User: How does a small helical protein hold onto a surface that is greasy along its middle but lined with acidic side chains? The target is a zinc-finger domain-containing protein from Pseudomonadota, and the binder is an 86-residue minibinder.
Target sequence: MKQKEFVRLLDTIFAAKGGEEMSCTDYFDSLPRYAELEASGVDAAAALPEVRHHMHQCPECEEVYLGLLALVRAEKAADRG
Starting binder sequence: MSRRQRRAPEVHSRLLRWMARRLRRLLDREPPVDRETIAAVIAFMASMVASFAALVEESDDDAARRAYRRARRDLDELLREFRRRQ

A model of the two together, with the target as the first chain:
């Protein structure tokens, strides 16, 4: 997304809703559930769309998610029989 | 005002305990989970403990300090078990 389009998008979000955006703390609180849904084959983004939205806006938050997902996926792979 | 101020350390503590429980289960699995995979996840947990230390340093909250010490203990125990498992 180009920088101009990104700024315009932020203006639209700010003007339209005013914020059902989750804090980083709320994000971390929900993240284990999101990772478990993803590892179970459930559409986690559909179930917890605010978590997906937050991780797309915060690269460091996404890195945390990928670490937790790797853990859950390693666990699931070990359960394969 | 205090409950909201304490929420961030509490959530970080819960997340780290969640990770520690799962990592301990992986270490105990038979047949053993790939050692390099476990090492990577432990390294990730260590980075999160370091981030928690930074959060706790900015706080005057004794509960947060106790939660950090617990996270450190969990990490140290995981490292000990990881090294024991050959």
What does the binder face here?

Model: It has to satisfy two chemistries at once. The target's site lies on helices. Phe28, Pro32, Val64, Leu68, Leu71 and Ala74 offer greasy surface, while Asp26, Asp29, Glu36, Glu75 and Asp79 bring negative charge. The binder's helix 1 does most of the work: Val11, Leu15, Trp18, Met19, Leu23 and Leu26 supply hydrophobic contact, and Arg7, Arg14, Arg22 and Arg25 pair with the acids. Arg29, in the loop, reaches the target's Ala78 and Asp79, and helix 2 adds Val41, Phe44 and Met48. Every structure and every outcome discussed here is computed; none has been measured at the bench.

User: Take Val11 in helix 1, which touches the target's Thr25, Phe28 and Asp29. What does Val11His do?

Model: It scores below the running best, which stays the starting design. Valine rests against all three target residues, whereas the model gives His11 no placement it trusts, so no new contact can be read. A likely reason is polarity: histidine is less greasy than valine, and so a poorer partner for Phe28.

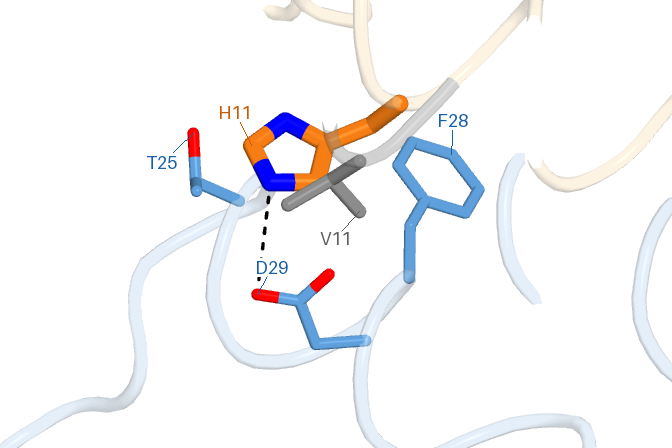
Val11His in close-up, with the old side chain in gray, the new one in orange and the target's Thr25, Phe28 and Asp29 in blue. Only one of the repeated predictions is pictured each time, with dashes for its possible hydrogen bonds; some don't hold up in repeat predictions, and the text doesn't count them.

User: Next, Ala8Glu + Pro32Ala. One is in helix 1 near the target's Thr25, the other in the loop, where the proline has no steady contact with the target.

Model: This design scores level with the running best, so neither change is carried forward. Glu8 makes only the same marginal contact with Thr25 that Ala8 did. Ala32 now meets the target's Ala78, and the binder's neighbouring Val33 gains contact with Ala74 and Ala78. Those extra touches bring no predicted gain, perhaps because small contacts at this edge add little.

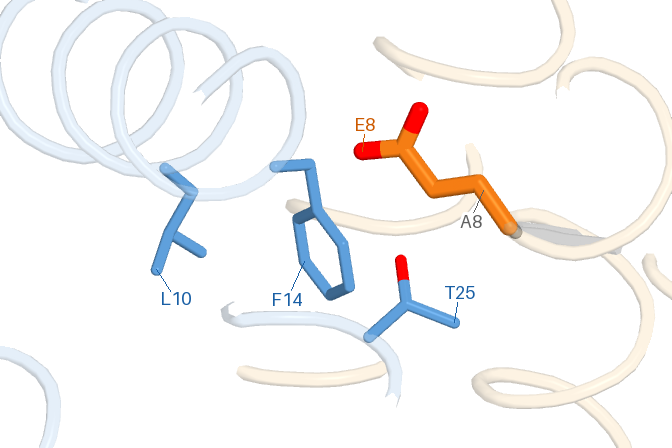
Ala8Glu in close-up, with the target's Leu10, Phe14 and Thr25 drawn.

User: What about Arg7His + Phe44Gln? Arg7 forms salt bridges with the target's Asp26 and Asp29, and Phe44, in helix 2, sits against Val64 and Gly67.

Model: It scores below the running best, and the starting design stands. His7 touches the target's Cys24 instead of pairing with the two aspartates, and Gln44 keeps Gly67 but loses Val64. The whole pose also shifts: Val11 loses Asp29, Trp18 loses its packing against Glu36 and Val72, and Thr37 picks up Ala74. Losing charge at one position and greasy surface at the other could both hurt, but with the two changes made together the blame can't be divided.

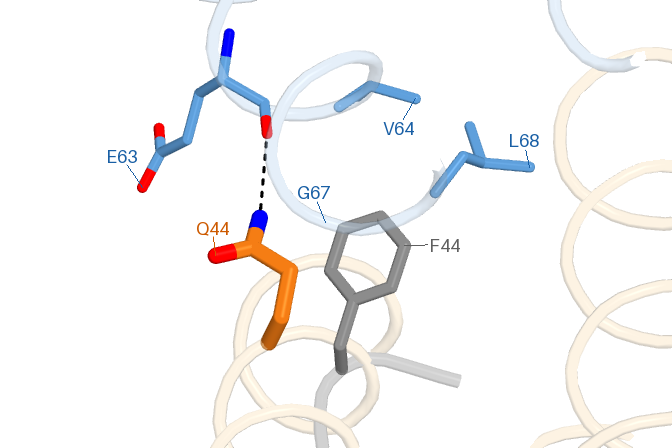
Phe44Gln in close-up, with the target's Glu63, Val64, Gly67 and Leu68 drawn.

User: Back to position 11, now with a small side chain: Val11Ser + Arg25Phe. Arg25, further along helix 1, pairs with the target's Glu75.

Model: This one also scores below the running best, so Val11 and Arg25 remain. Neither new side chain is placed with confidence. On paper, Ser11 gives up greasy surface near Phe28 and Phe25 gives up the positive charge facing Glu75. Either loss might explain the result, and this design can't say which matters more.

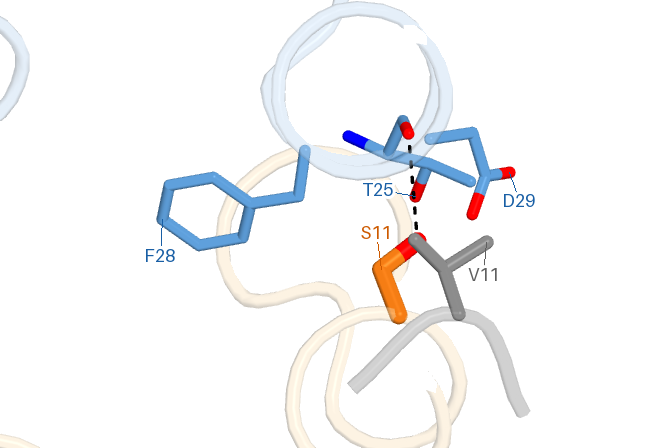
Val11Ser in close-up, with the target's Thr25, Phe28 and Asp29 drawn.

User: Now Arg22Val. Arg22 is in the middle of helix 1, forming salt bridges with the target's Glu36 and Glu75 while lying against Leu71.

Model: It scores well below the running best, and Arg22 is kept. The model has no trustworthy position for Val22. Valine could suit Leu71, but it has no charge to offer the two glutamates, and that is the probable cost.

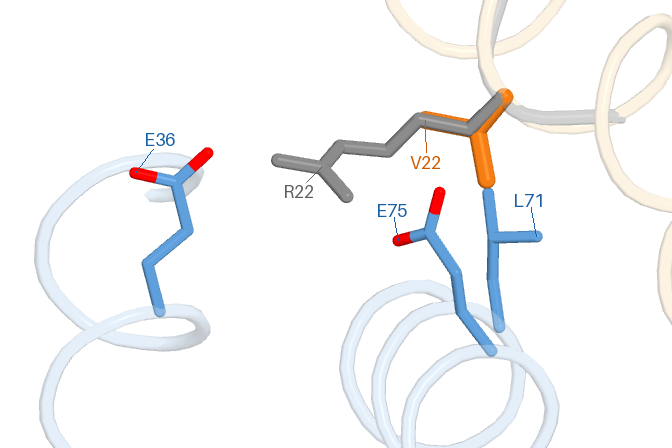
Arg22Val in close-up, laid onto the earlier design's pose, with the target's Glu36, Leu71 and Glu75 drawn.

User: Over in helix 2, Met48 sits against the target's Val64. What does Met48Asn do?

Model: It scores well below the running best, which is still the starting design. The contact with Val64 can no longer be relied on, since Asn48 is not confidently placed. Asparagine is shorter than methionine and polar, so it probably makes a poor neighbour for a valine.

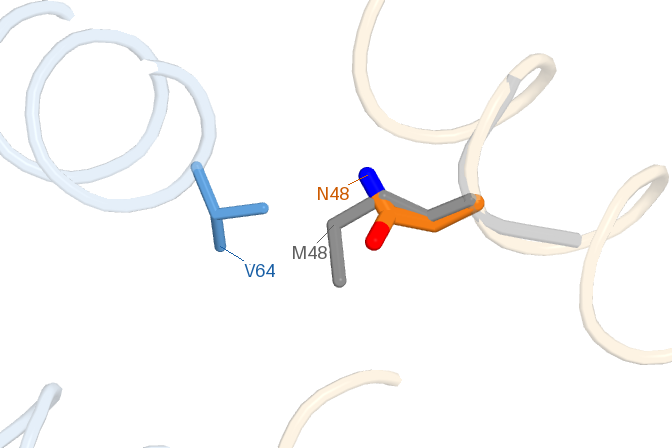
Met48Asn in close-up, laid onto the earlier design's pose, with the target's Val64 drawn.

User: Pro32Ala came up earlier alongside another change. What does it do alone?

Model: It scores level with the running best, and the proline stays. Ala32 again meets the target's Ala78, where Pro32 has no steady contact. One small methyl group against another is a minor gain at most, which fits the flat result. This loop position looks tolerant of either residue.

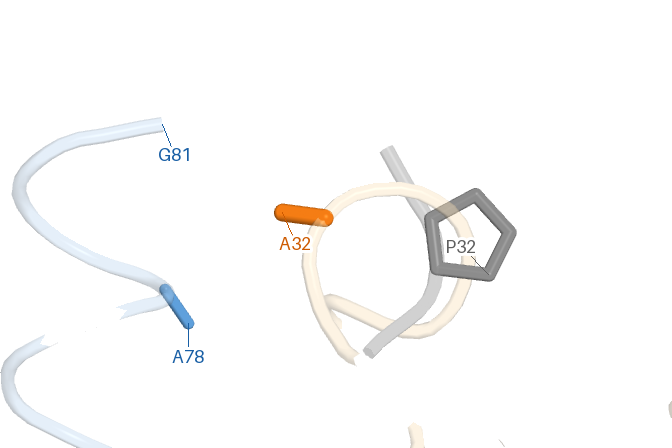
Pro32Ala in close-up, with the target's Ala78 and Gly81 drawn.

User: Consider Leu23Phe + Arg29Tyr. Leu23, in helix 1, touches the target's Leu71. Arg29, in the loop, rests against Ala78, hydrogen-bonds to its backbone and forms a salt bridge with Asp79.

Model: The pair scores well below the running best, so both original residues stay. Neither Phe23 nor Tyr29 has a dependable position in the model. Phe23 is bulkier than leucine, and Tyr29 lacks the positive charge that arginine offers Asp79. Both are plausible causes, and nothing here separates them.

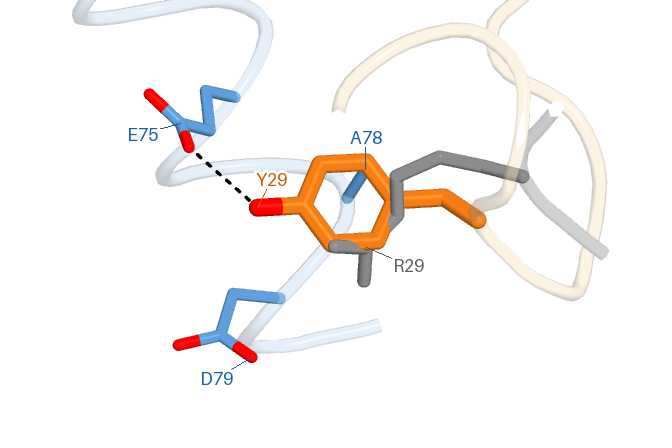
Arg29Tyr in close-up, with the target's Glu75, Ala78 and Asp79 drawn.

User: Trp18 seems central. It lies against the target's Pro32, Glu36, Leu68 and Val72, and hydrogen-bonds to Glu36. What about Trp18Phe?

Model: It scores well below the running best, and Trp18 remains. Phenylalanine is still aromatic and greasy, yet the model can't settle where it goes. Its side chain has no group able to hydrogen-bond with Glu36, which may be what costs it.

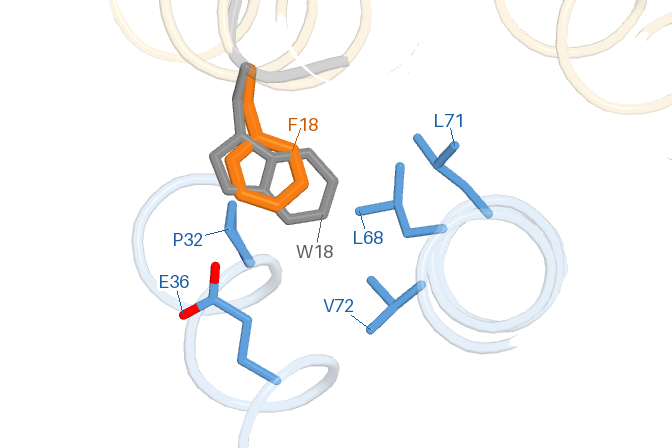
Trp18Phe in close-up, laid onto the earlier design's pose, with the target's Pro32, Glu36, Leu68, Leu71 and Val72 drawn.

User: His12, near the start of helix 1, sits against the target's Phe28. What does His12Asp do?

Model: It scores well below the running best, so His12 is retained. Asp12 has no confident placement, and the contact with Phe28 goes with it. Aspartate brings negative charge to a neighbourhood that already holds the target's Asp26 and Asp29, so repulsion is a reasonable guess.

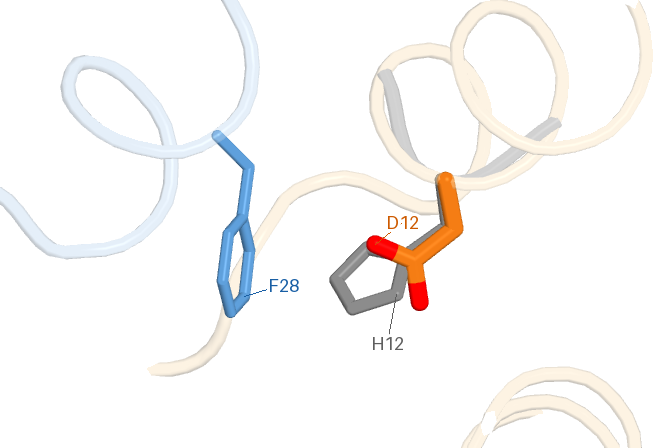
His12Asp in close-up, laid onto the earlier design's pose, with the target's Phe28 drawn.

User: Asparagine at position 48 was polar. Does a greasy replacement, Met48Ile, behave differently?

Model: No, it too scores well below the running best, and Met48 stays. Ile48 is no more confidently placed against Val64 than Asn48 was. Being hydrophobic is therefore not enough here. Both replacements are shorter than methionine, so reach may be what they lack.

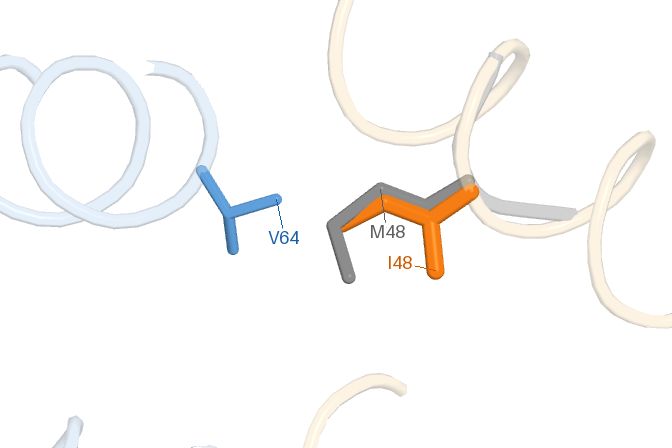
Met48Ile in close-up, laid onto the earlier design's pose, with the target's Val64 drawn.

User: Now two neighbours in helix 1: Trp18Tyr + Met19Ile. Met19 touches the target's Leu68 and Leu71.

Model: This design scores above the running best and replaces it, so Tyr18 and Ile19 are carried forward. Tyr18 keeps Pro32, Leu68 and the hydrogen bond to Glu36, but gives up packing against Glu36 and Val72. Ile19 makes only light contact with the two leucines, Leu15 loses Leu68, and Leu23 loses Leu71. A shorter list of contacts doesn't explain a better score. What can be said is that tyrosine, unlike phenylalanine, retains the hydrogen bond; how much Ile19 contributes is unknown.

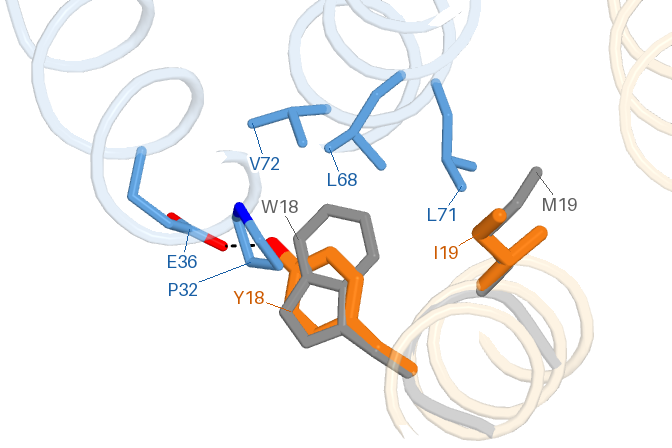
Trp18Tyr and Met19Ile in close-up, with the target's Pro32, Glu36, Leu68, Leu71 and Val72 drawn.

User: On that new background, what about Arg7Asn + Arg25Gln? These arginines pair with the target's Asp26 and Asp29 at one end and Glu75 at the other.

Model: It scores well below the running best, and both arginines stay. Neither Asn7 nor Gln25 is placed with confidence. Both are polar but uncharged, so they cannot replace the salt bridges, which is the likely trouble. The two were changed together, so their shares remain unknown.

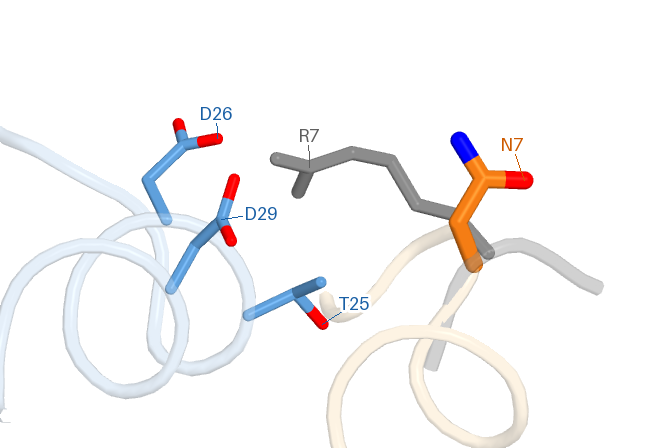
Arg7Asn in close-up, laid onto the earlier design's pose, with the target's Thr25, Asp26 and Asp29 drawn.

User: Position 12 again, this time with the opposite charge to aspartate: His12Arg.

Model: It scores above the running best, so Arg12 joins Tyr18 and Ile19. The listed contact is unchanged: Arg12 lies against the target's Phe28, as His12 did, and no salt bridge appears. The contacts alone therefore don't account for the gain. Positive charge near an acidic stretch of the target is a fair inference, and it agrees with the poor result for aspartate.

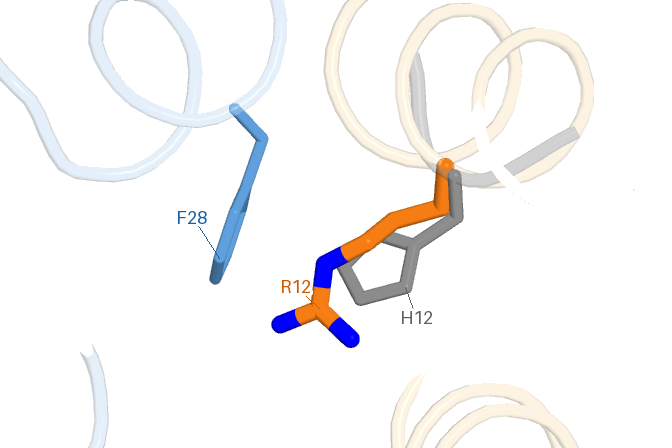
His12Arg in close-up, with the target's Phe28 drawn.

User: Arg22 met valine earlier. Does a larger, aromatic side chain, Arg22Tyr, do the job?

Model: It scores well below the running best, and Arg22 is kept again. Tyr22 has no reliable position. Tyrosine offers size and a hydroxyl but, like valine, no positive charge for Glu36 and Glu75. That shared lack is the simplest explanation for both results.

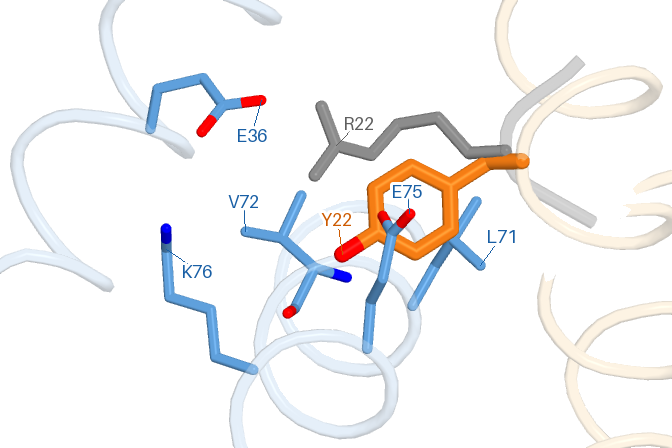
Arg22Tyr in close-up, laid onto the earlier design's pose, with the target's Glu36, Leu71, Val72, Glu75 and Lys76 drawn.

User: In helix 2, Val41 touches the target's Leu71. What does Val41Leu do?

Model: It scores above the running best and becomes the new one. Leu41 keeps Leu71 and adds the target's Ala70. Leucine is larger than valine and just as greasy, so it probably covers a little more of this hydrophobic patch.

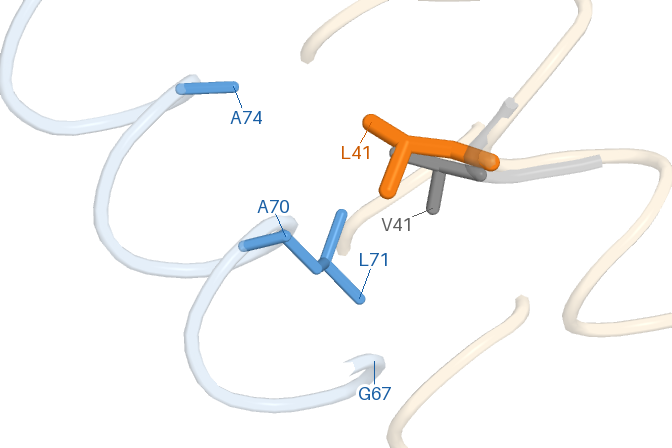
Val41Leu in close-up, with the target's Gly67, Ala70, Leu71 and Ala74 drawn.

User: Where does that leave the binder?

Model: That is the best design overall, predicted to be well above the start. It carries four changes: His12Arg, Trp18Tyr, Met19Ile and Val41Leu.
Final binder sequence: MSRRQRRAPEVRSRLLRYIARRLRRLLDREPPVDRETIAALIAFMASMVASFAALVEESDDDAARRAYRRARRDLDELLREFRRRQ

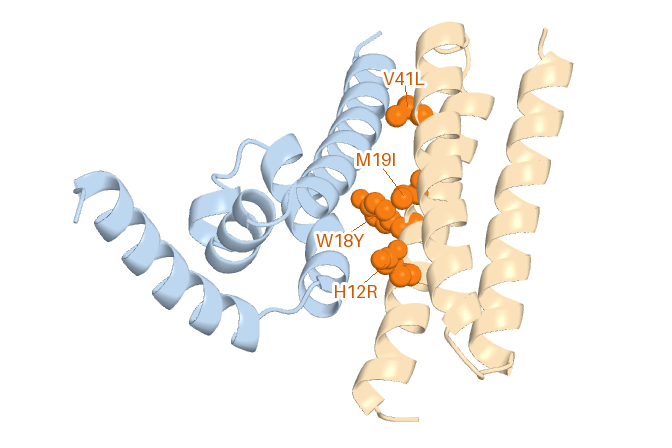
The whole final complex, with the target in pale blue, the binder in pale orange and the side chains that differ from the start as orange spheres.

User: So what does this target want from a binder?

Model: The predictions favor a greasy core with positive charge around it. Arg22 has the clearest case for charge: neither valine nor tyrosine replaces it opposite Glu36 and Glu75. Arg7 and Arg25 probably matter for the same reason, though they were only ever changed alongside something else, as was Arg29. At position 12, arginine is favored over histidine, and aspartate is best avoided.

Position 18 seems to want an aromatic side chain that can also hydrogen-bond with Glu36. Tyrosine does well there, with Ile19 beside it, while phenylalanine does not.

For the greasy contacts, keep valine at 11 rather than histidine; serine also fared poorly, but in a pair. In helix 2, leucine at 41 is favored over valine, and methionine at 48 over both asparagine and isoleucine. Phe44 is worth keeping for Val64 and Gly67, and Leu23 for Leu71, though the evidence for each comes from paired changes. Position 32 can be proline or alanine with little expected difference.

What to avoid, then, is negative charge near the target's aspartates, neutral side chains where Arg22 meets the glutamates, and the assumption that any hydrophobic residue will do in a greasy spot.